# Substitutions in a nanobody against a DUF4145 domain-containing protein

The target was a DUF4145 domain-containing protein from Paracoccus.

Target sequence: MSQIPIDCPHCATRNVAATICVIAPAEPTRSSVFVTCNKCKMGVTLYCISPPLPDRVLAGDSLDITREDRKKLVDLLTVIRMSPAFPAPRTILYVPEAVERAYREGEANRAEKRYLSAASNYRTALDRALKLIAPDEKGMIYAKVEKLAAQNALPPALIGLMHEIRFLGNQIHDMDDPEPADVEAGAEFSTLLLTYLFELPGRVADAAAKRAGDGPGVS

Starting nanobody (both chains numbered sequentially): QVQLVESGGGLVQAGGSLRLSCAASGFTIEIYSMWWYRQAPGKEREWVAAIGSVRGKTWYADSVKGRFTISRDNAKNTVYLQMNSLKPEDTAVYYCNVVQVYYGGITEEYWGQGTQVTVSA

Predicted complex (target, then binder):
Amino acid sequence: MSQIPIDCPHCATRNVAATICVIAPAEPTRSSVFVTCNKCKMGVTLYCISPPLPDRVLAGDSLDITREDRKKLVDLLTVIRMSPAFPAPRTILYVPEAVERAYREGEANRAEKRYLSAASNYRTALDRALKLIAPDEKGMIYAKVEKLAAQNALPPALIGLMHEIRFLGNQIHDMDDPEPADVEAGAEFSTLLLTYLFELPGRVADAAAKRAGDGPGVS
Amino acid sequence: QVQLVESGGGLVQAGGSLRLSCAASGFTIEIYSMWWYRQAPGKEREWVAAIGSVRGKTWYADSVKGRFTISRDNAKNTVYLQMNSLKPEDTAVYYCNVVQVYYGGITEEYWGQGTQVTVSA
């Protein structure tokens, strides 16, 4: 079976082999390709462009395409979109601009496999978030995180995520690049952290304001 | 320590305008929803307006919609209530309020001391 590498939108595995199940030419230069991820087995539709395909491919049943013709077609196809879309770097709502900018730069660097820069960006996002949450606290990230833990202001799991992001940034001092898996985990930790610190409280507050504006007895 | 201090109240004729300020300290207003309430003598406190965190979506009570505008200045850590086309019914003590939502949905609620607004006929 012919295979094509994809970034799977279901399991988030990057550069995973996907098995081509169907090639469906819609126009001479446009085809839909259904694939299954070899890791999670979920289906993905790839929307592709190509040079004009041969008339026998355009006129034939996609099931009649030989293995050799399929290999040739795959080499001609350029994926321009997929469905479901691979998750864009998350737009986490209610995040202040300075924090969101650092997080977004981290996501951009991670996507380009610039892992040292991405790790630095996630630590910067954490530092800026802590300055907003505890504006009167001075000191290093470690001291701010430990004070928040001592105040019982955040769940222990979230305190743990903050430390993991801080540890990721500490690897820069060892003159070694951080392990890609550690940076991928740090990205997930940063997403969870920003969601809890900003998006969830913002959504709850907006919902309460909407209820107040709707007046008694509307619901 | 969280503190809210309202100012800008006073006496004004019906149809006039007034701008209230709520100076905040001990927290960053940008990342919280900020609220205005009012309480007329002998009446229960009622909600007037709200401004959401970060992007600042706004909501208003029907009785003030179109006449009042809530805004904020993050650099000054201050929330404003611009009150136009004032009516005698707007006479009240005005309070600003913040609710901080913590771990597990636990909330802390803070109020200012209030500022008096009196609208004469």

All structures and binding effects described here were computed, not measured.

## I to Y at position 31

Substituting I to Y at position 31 sharply reduced predicted binding. In CDR1, I31 had nestled against the target's hydrophobic L132, I133 and F198. The candidate had no reliable pose, possibly because tyrosine was too bulky for that patch.

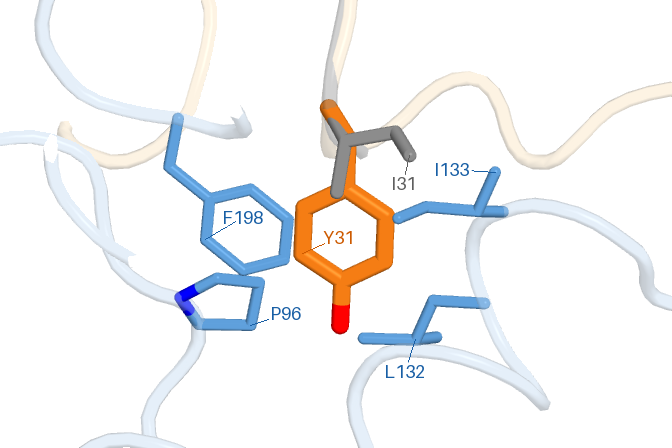
I to Y at position 31, overlaid on the earlier pose, with the old side chain gray, the new one orange and target P96, L132, I133 and F198 blue. Only one of the repeated predictions is pictured each time, with dashes for its possible hydrogen bonds; the description keeps to bonds found in a majority of the models.

## Y to V at 102, Y to E at 103, G to F at 104

With these three CDR3 substitutions, the modelled interface deteriorated severely. Binder Y103 had rested on target L154, P155 and P156, while positions 102 and 104 made little or no contact. A charge on that nonpolar stretch may explain why no dependable pose emerged, though its effect was not isolated.

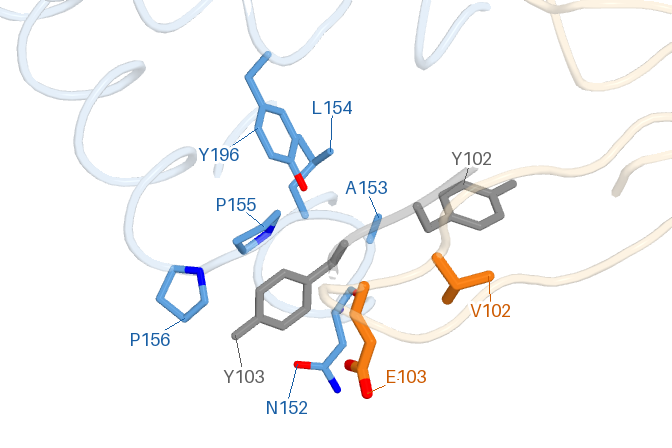
Y to E at position 103 and Y to V at position 102, near target A153, L154, P155 and P156.

## T to M at 28, W to L at 35

This pair was predicted to impair binding greatly. Binder T28 had hydrogen-bonded to the backbone of target L132, and binder W35 had covered A208, A209 and A212 on a target helix. Losing either the hydroxyl or the broad ring could account for the candidate's uncertain placement.

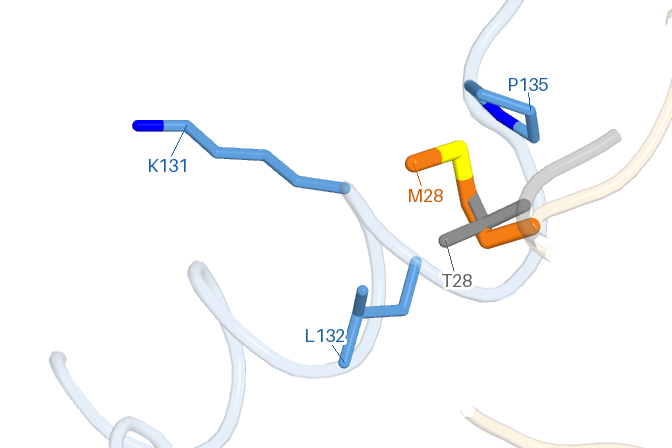
T to M at position 28, beside target K131, L132 and P135.

## T to R at 28, Y to F at 102, Y to V at 103

Predicted binding fell steeply for this candidate, which could not be placed reliably. It gave up both the threonine that bonded to target L132 and the ring lying on target L154, P155 and P156, so no single cause could be assigned.

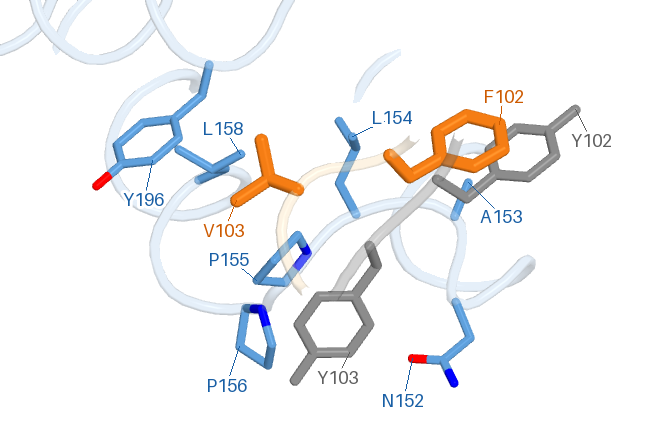
Y to V at position 103 and Y to F at position 102, near target A153, L154, P155 and P156.

## Y to Q at position 103

On its own, Y to Q at position 103 greatly reduced predicted binding and left the pose uncertain. Aromatic rings stack well on prolines, and a flexible, polar glutamine probably could not replace that packing on target P155 and P156.

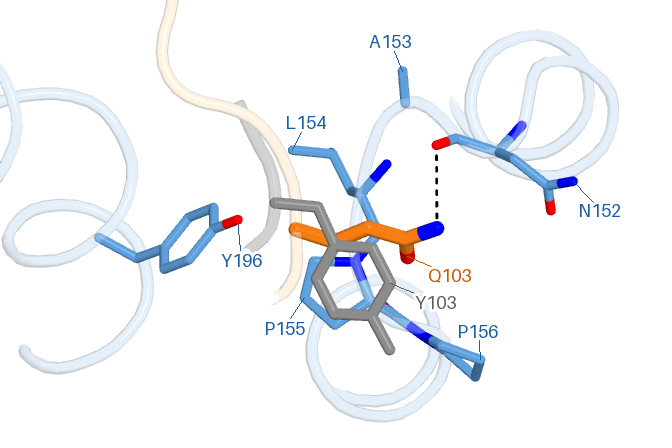
Y to Q at position 103, facing target L154, P155, P156 and Y196.

## W to V at 35, S to M at 53, Y to L at 102

Together, these substitutions reduced predicted binding. Binder S53 had only grazed target Y94 and G202, as binder Y102 had target A153. Removing W35 from its place on the target helix seemed the likeliest cost, but there was no trustworthy pose to check.

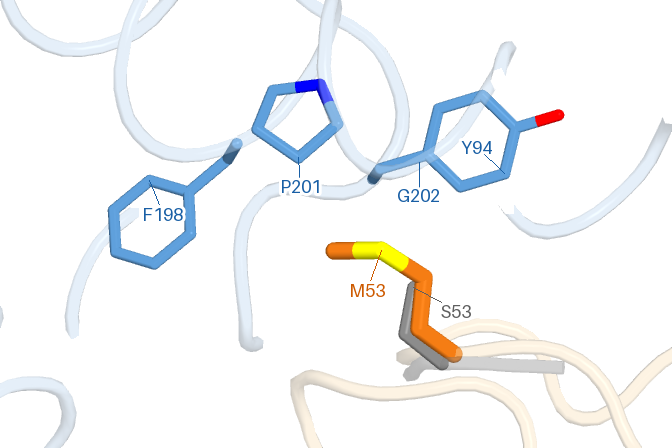
S to M at position 53, near target Y94, F198, P201 and G202.

## W to I at 35, V to Y at 54, Y to I at 102

The modelled interface deteriorated badly with this combination. In CDR2, V54 had fitted against target Y94, V95 and P96. Tyrosine may have crowded that loop while isoleucine at 35 covered less of the target helix, although the new contacts could not be determined.

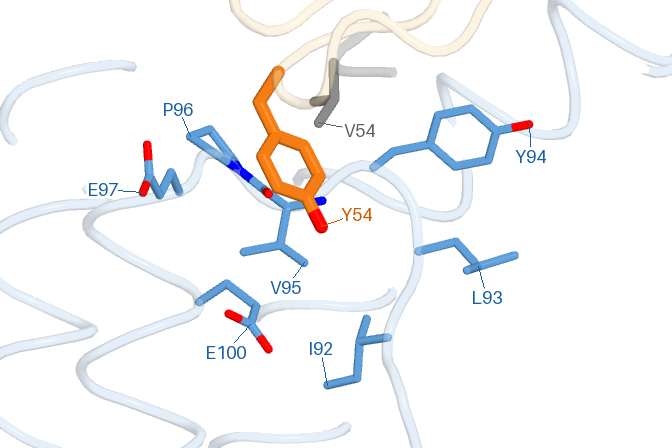
V to Y at position 54, against target Y94, V95 and P96.

## E to N at position 30

Changing E to N at position 30 was predicted to impair binding severely, and no convincing pose remained. Binder E30 had merely brushed target P96, so its contacts did not explain the loss.

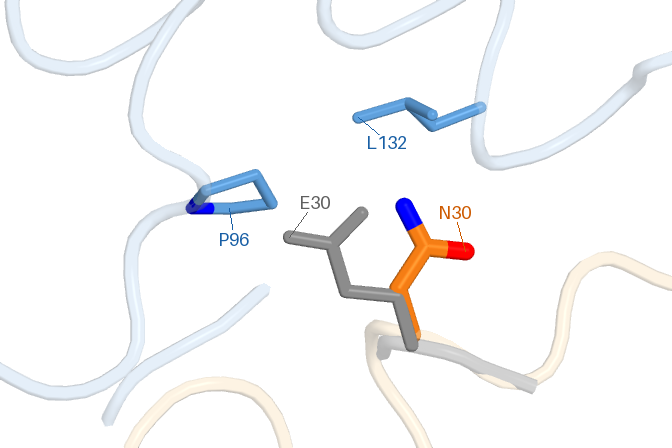
E to N at position 30, overlaid on the earlier pose near target P96 and L132.

## Q to R at 100, E to S at 109

Predicted binding improved with this CDR3 pair, which replaced the starting nanobody as the best design so far. Neither original residue had made steady contact. The longer R100 reached target P201 and hydrogen-bonded to the backbone of target L197, while S109 stayed unengaged.

Elsewhere, binder E30 gained a bond to the backbone of target E97, and binder T28 lost its bond to target L132. Neither substitution could be credited alone.

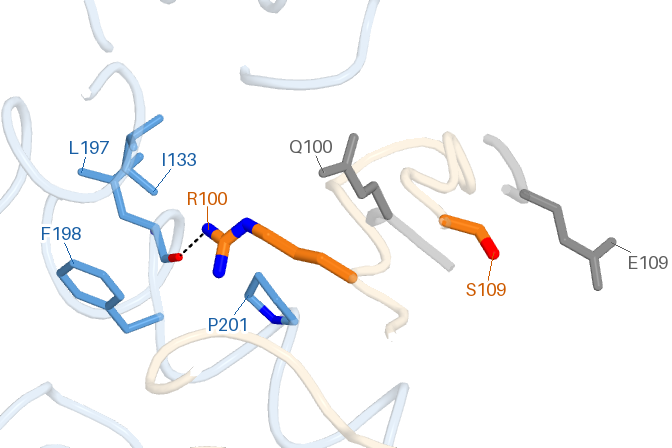
Q to R at position 100 and E to S at position 109, with target I133, L197, F198 and P201.

## V to K at 99, Y to F at 102, I to R at 106

Adding these three improved the modelled interface, and all were carried forward. Position 99 had no steady contact before or after. Binder Y102 and I106 had both leaned on target A153, whereas F102 only skimmed it and R106 skimmed target N152. Binder T28 regained its hydrogen bond as E30 and R100 lost theirs, leaving the gain without a clear explanation.

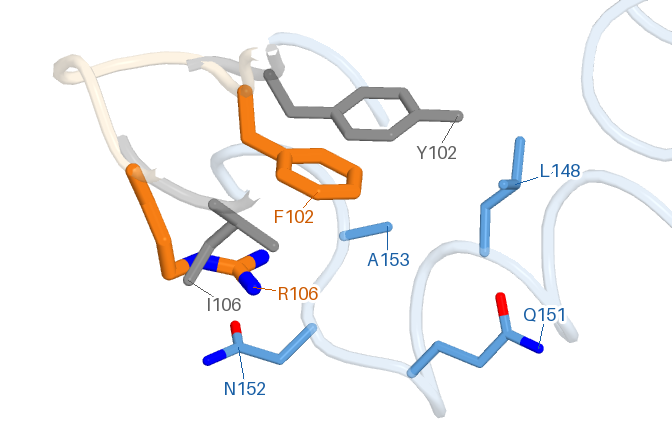
I to R at position 106 and Y to F at position 102, near target Q151, N152 and A153.

## S to T at position 33

Predicted binding was essentially unchanged by S to T at position 33, which was not kept. Both small side chains lightly touched target A205. Binder W35 lost target A212, and binder Y103 traded target Y196 for P156, at no apparent net cost.

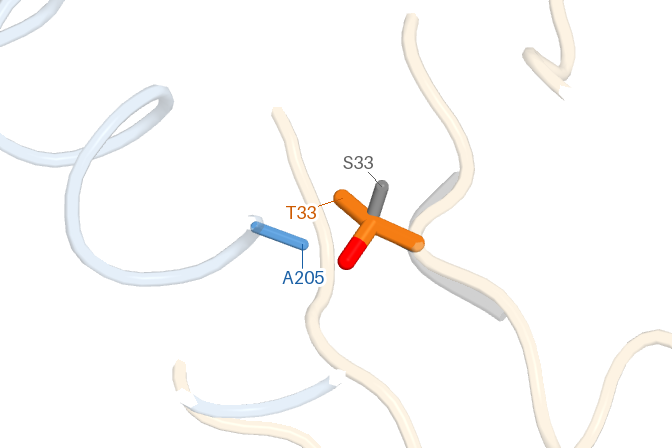
S to T at position 33, beside target A205.

## R to G at position 55

The substitution R to G at position 55 strongly reduced predicted binding. Arginine had made glancing contact with target L93 and Y94, and glycine made no steady contact. Packing on target A212 and Y196 also disappeared, but the previous candidate had tolerated that. Glycine may instead have made CDR2 too flexible.

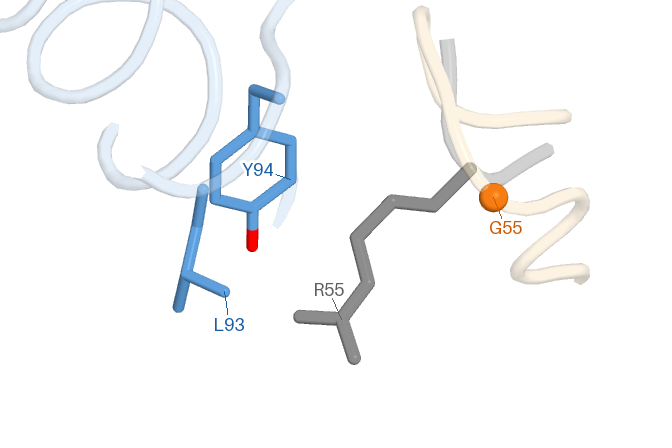
R to G at position 55, next to target L93 and Y94.

## S to K at 53, R to Y at 55, Y to I at 103

This candidate showed a large drop in predicted binding and had no dependable pose. It removed the binder's Y103 ring from target P155 and Y196 and altered two CDR2 residues near target Y94. The loss was consistent with the single substitutions at 55 and 103.

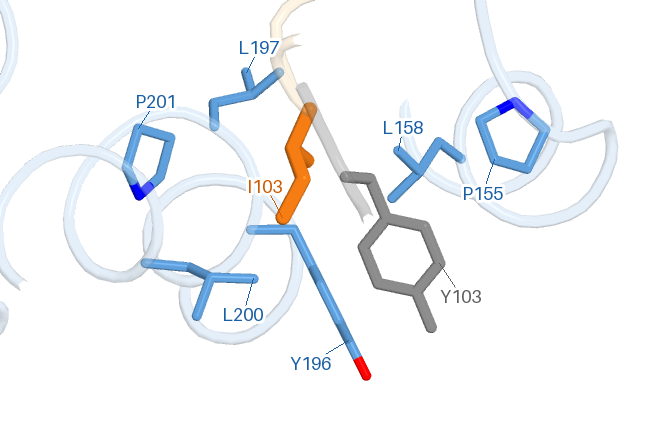
Y to I at position 103, among target P155, L158, Y196 and L197.

## I to V at position 31

Predicted binding was reduced by I to V at position 31. Valine, one carbon smaller, still met target L132 and F198 but no longer reached I133. Taken with the tyrosine candidate, this suggested a patch closely matched to isoleucine's size.

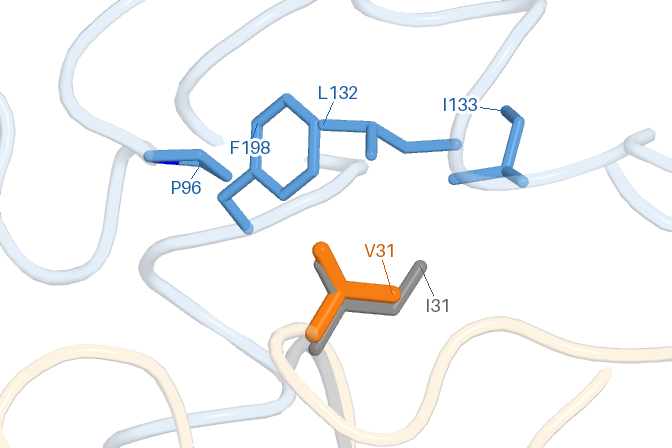
I to V at position 31, with target P96, L132, I133 and F198.

## R to Q at position 100

Reverting R to Q at position 100 left predicted binding about the same, and arginine stayed. Neither residue contacted the target steadily in this background, which suggested that R100 was dispensable at this stage.

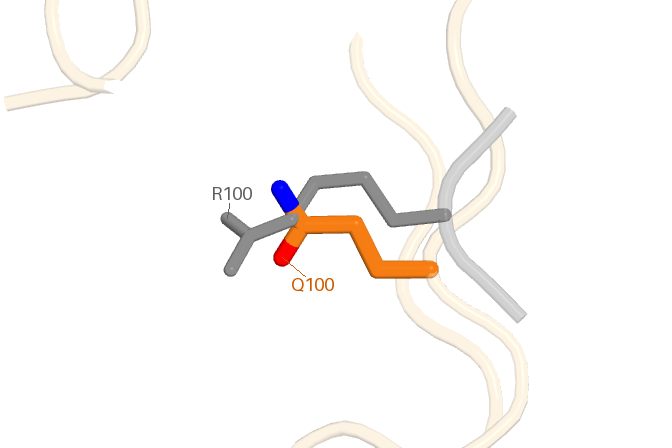
R to Q at position 100, with no target residue close enough to draw.

## M to T at position 34

With M to T at position 34, predicted binding improved greatly, making this the best design so far. Neither residue had steady target contact, yet binder F102 now settled against target I133, A153 and P201. Binder T28 lost its hydrogen bond, and W35 lost target A212. This CDR1 position usually points into the nanobody core, so a smaller residue may have let the loops shift.

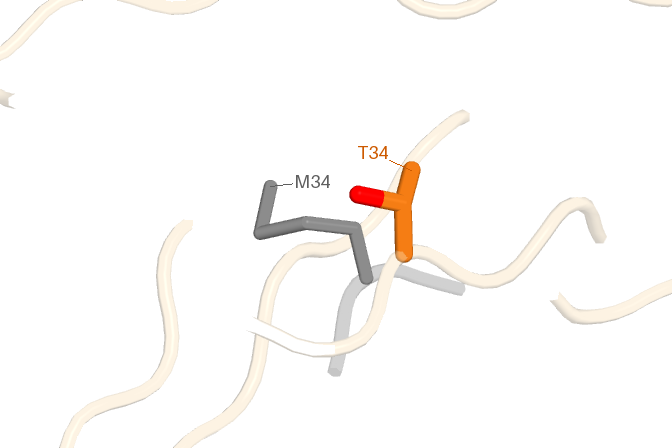
M to T at position 34, with no target residue within drawing range.

## T to L at 28, I to L at 31, V to F at 54

These substitutions were predicted to impair binding heavily and were discarded. Binder T28 had touched target L132, while I31 and V54 had met the hydrophobic surface around target P96. Different branching or added bulk may have spoiled the fit, but no reliable pose showed how.

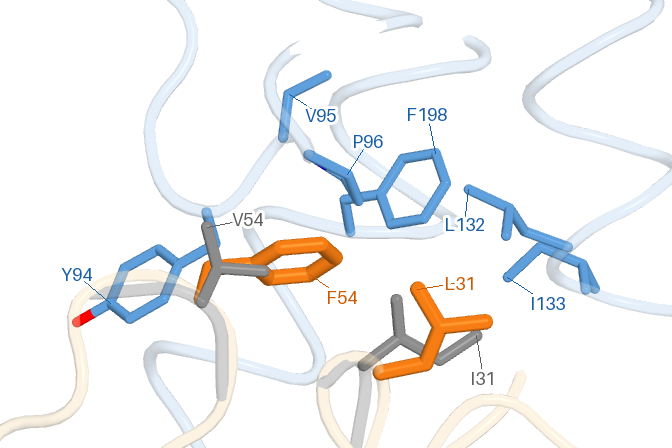
V to F at position 54 and I to L at position 31, overlaid on the earlier pose near target Y94, P96, L132 and F198.

## The overall best design

Final sequence: QVQLVESGGGLVQAGGSLRLSCAASGFTIEIYSTWWYRQAPGKEREWVAAIGSVRGKTWYADSVKGRFTISRDNAKNTVYLQMNSLKPEDTAVYYCNVKRVFYGGRTESYWGQGTQVTVSA

This design carried T34, K99, R100, F102, R106 and S109. Its interface was modelled with confidence, and its predicted binding was much improved over the start.

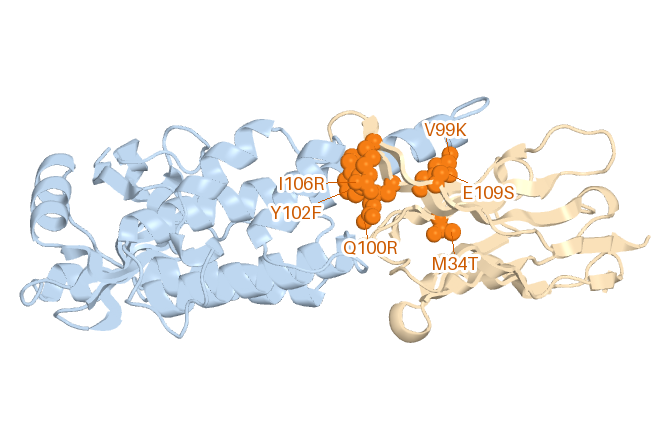
The final complex, with the target pale blue, the binder pale orange and the substituted side chains as orange spheres.

## What this target wants from a binder

The predictions favored closely fitted hydrophobic side chains: binder I31 on target P96, L132, I133 and F198, and binder V54 on target Y94, V95 and P96. Binder W35, W47 and W59 spread broad rings along the target's alanine-rich helix, although W47 and W59 were never varied. In CDR3, aromatic F102 met target I133, A153, L197 and P201, while Y103 covered target L154, P155 and Y196.

Binder arginines added modelled hydrogen bonds: R55 to target Y94, R100 to the backbone of target I133, and R106 to target Q151. Away from the contacts, threonine was favored over methionine at binder position 34.

The predictions argued against resizing the binder's I31, removing the ring at 103, or putting asparagine at 30 or glycine at 55. Replacing T28, W35 or V54 also looked unfavorable, though those substitutions were only tried in combinations.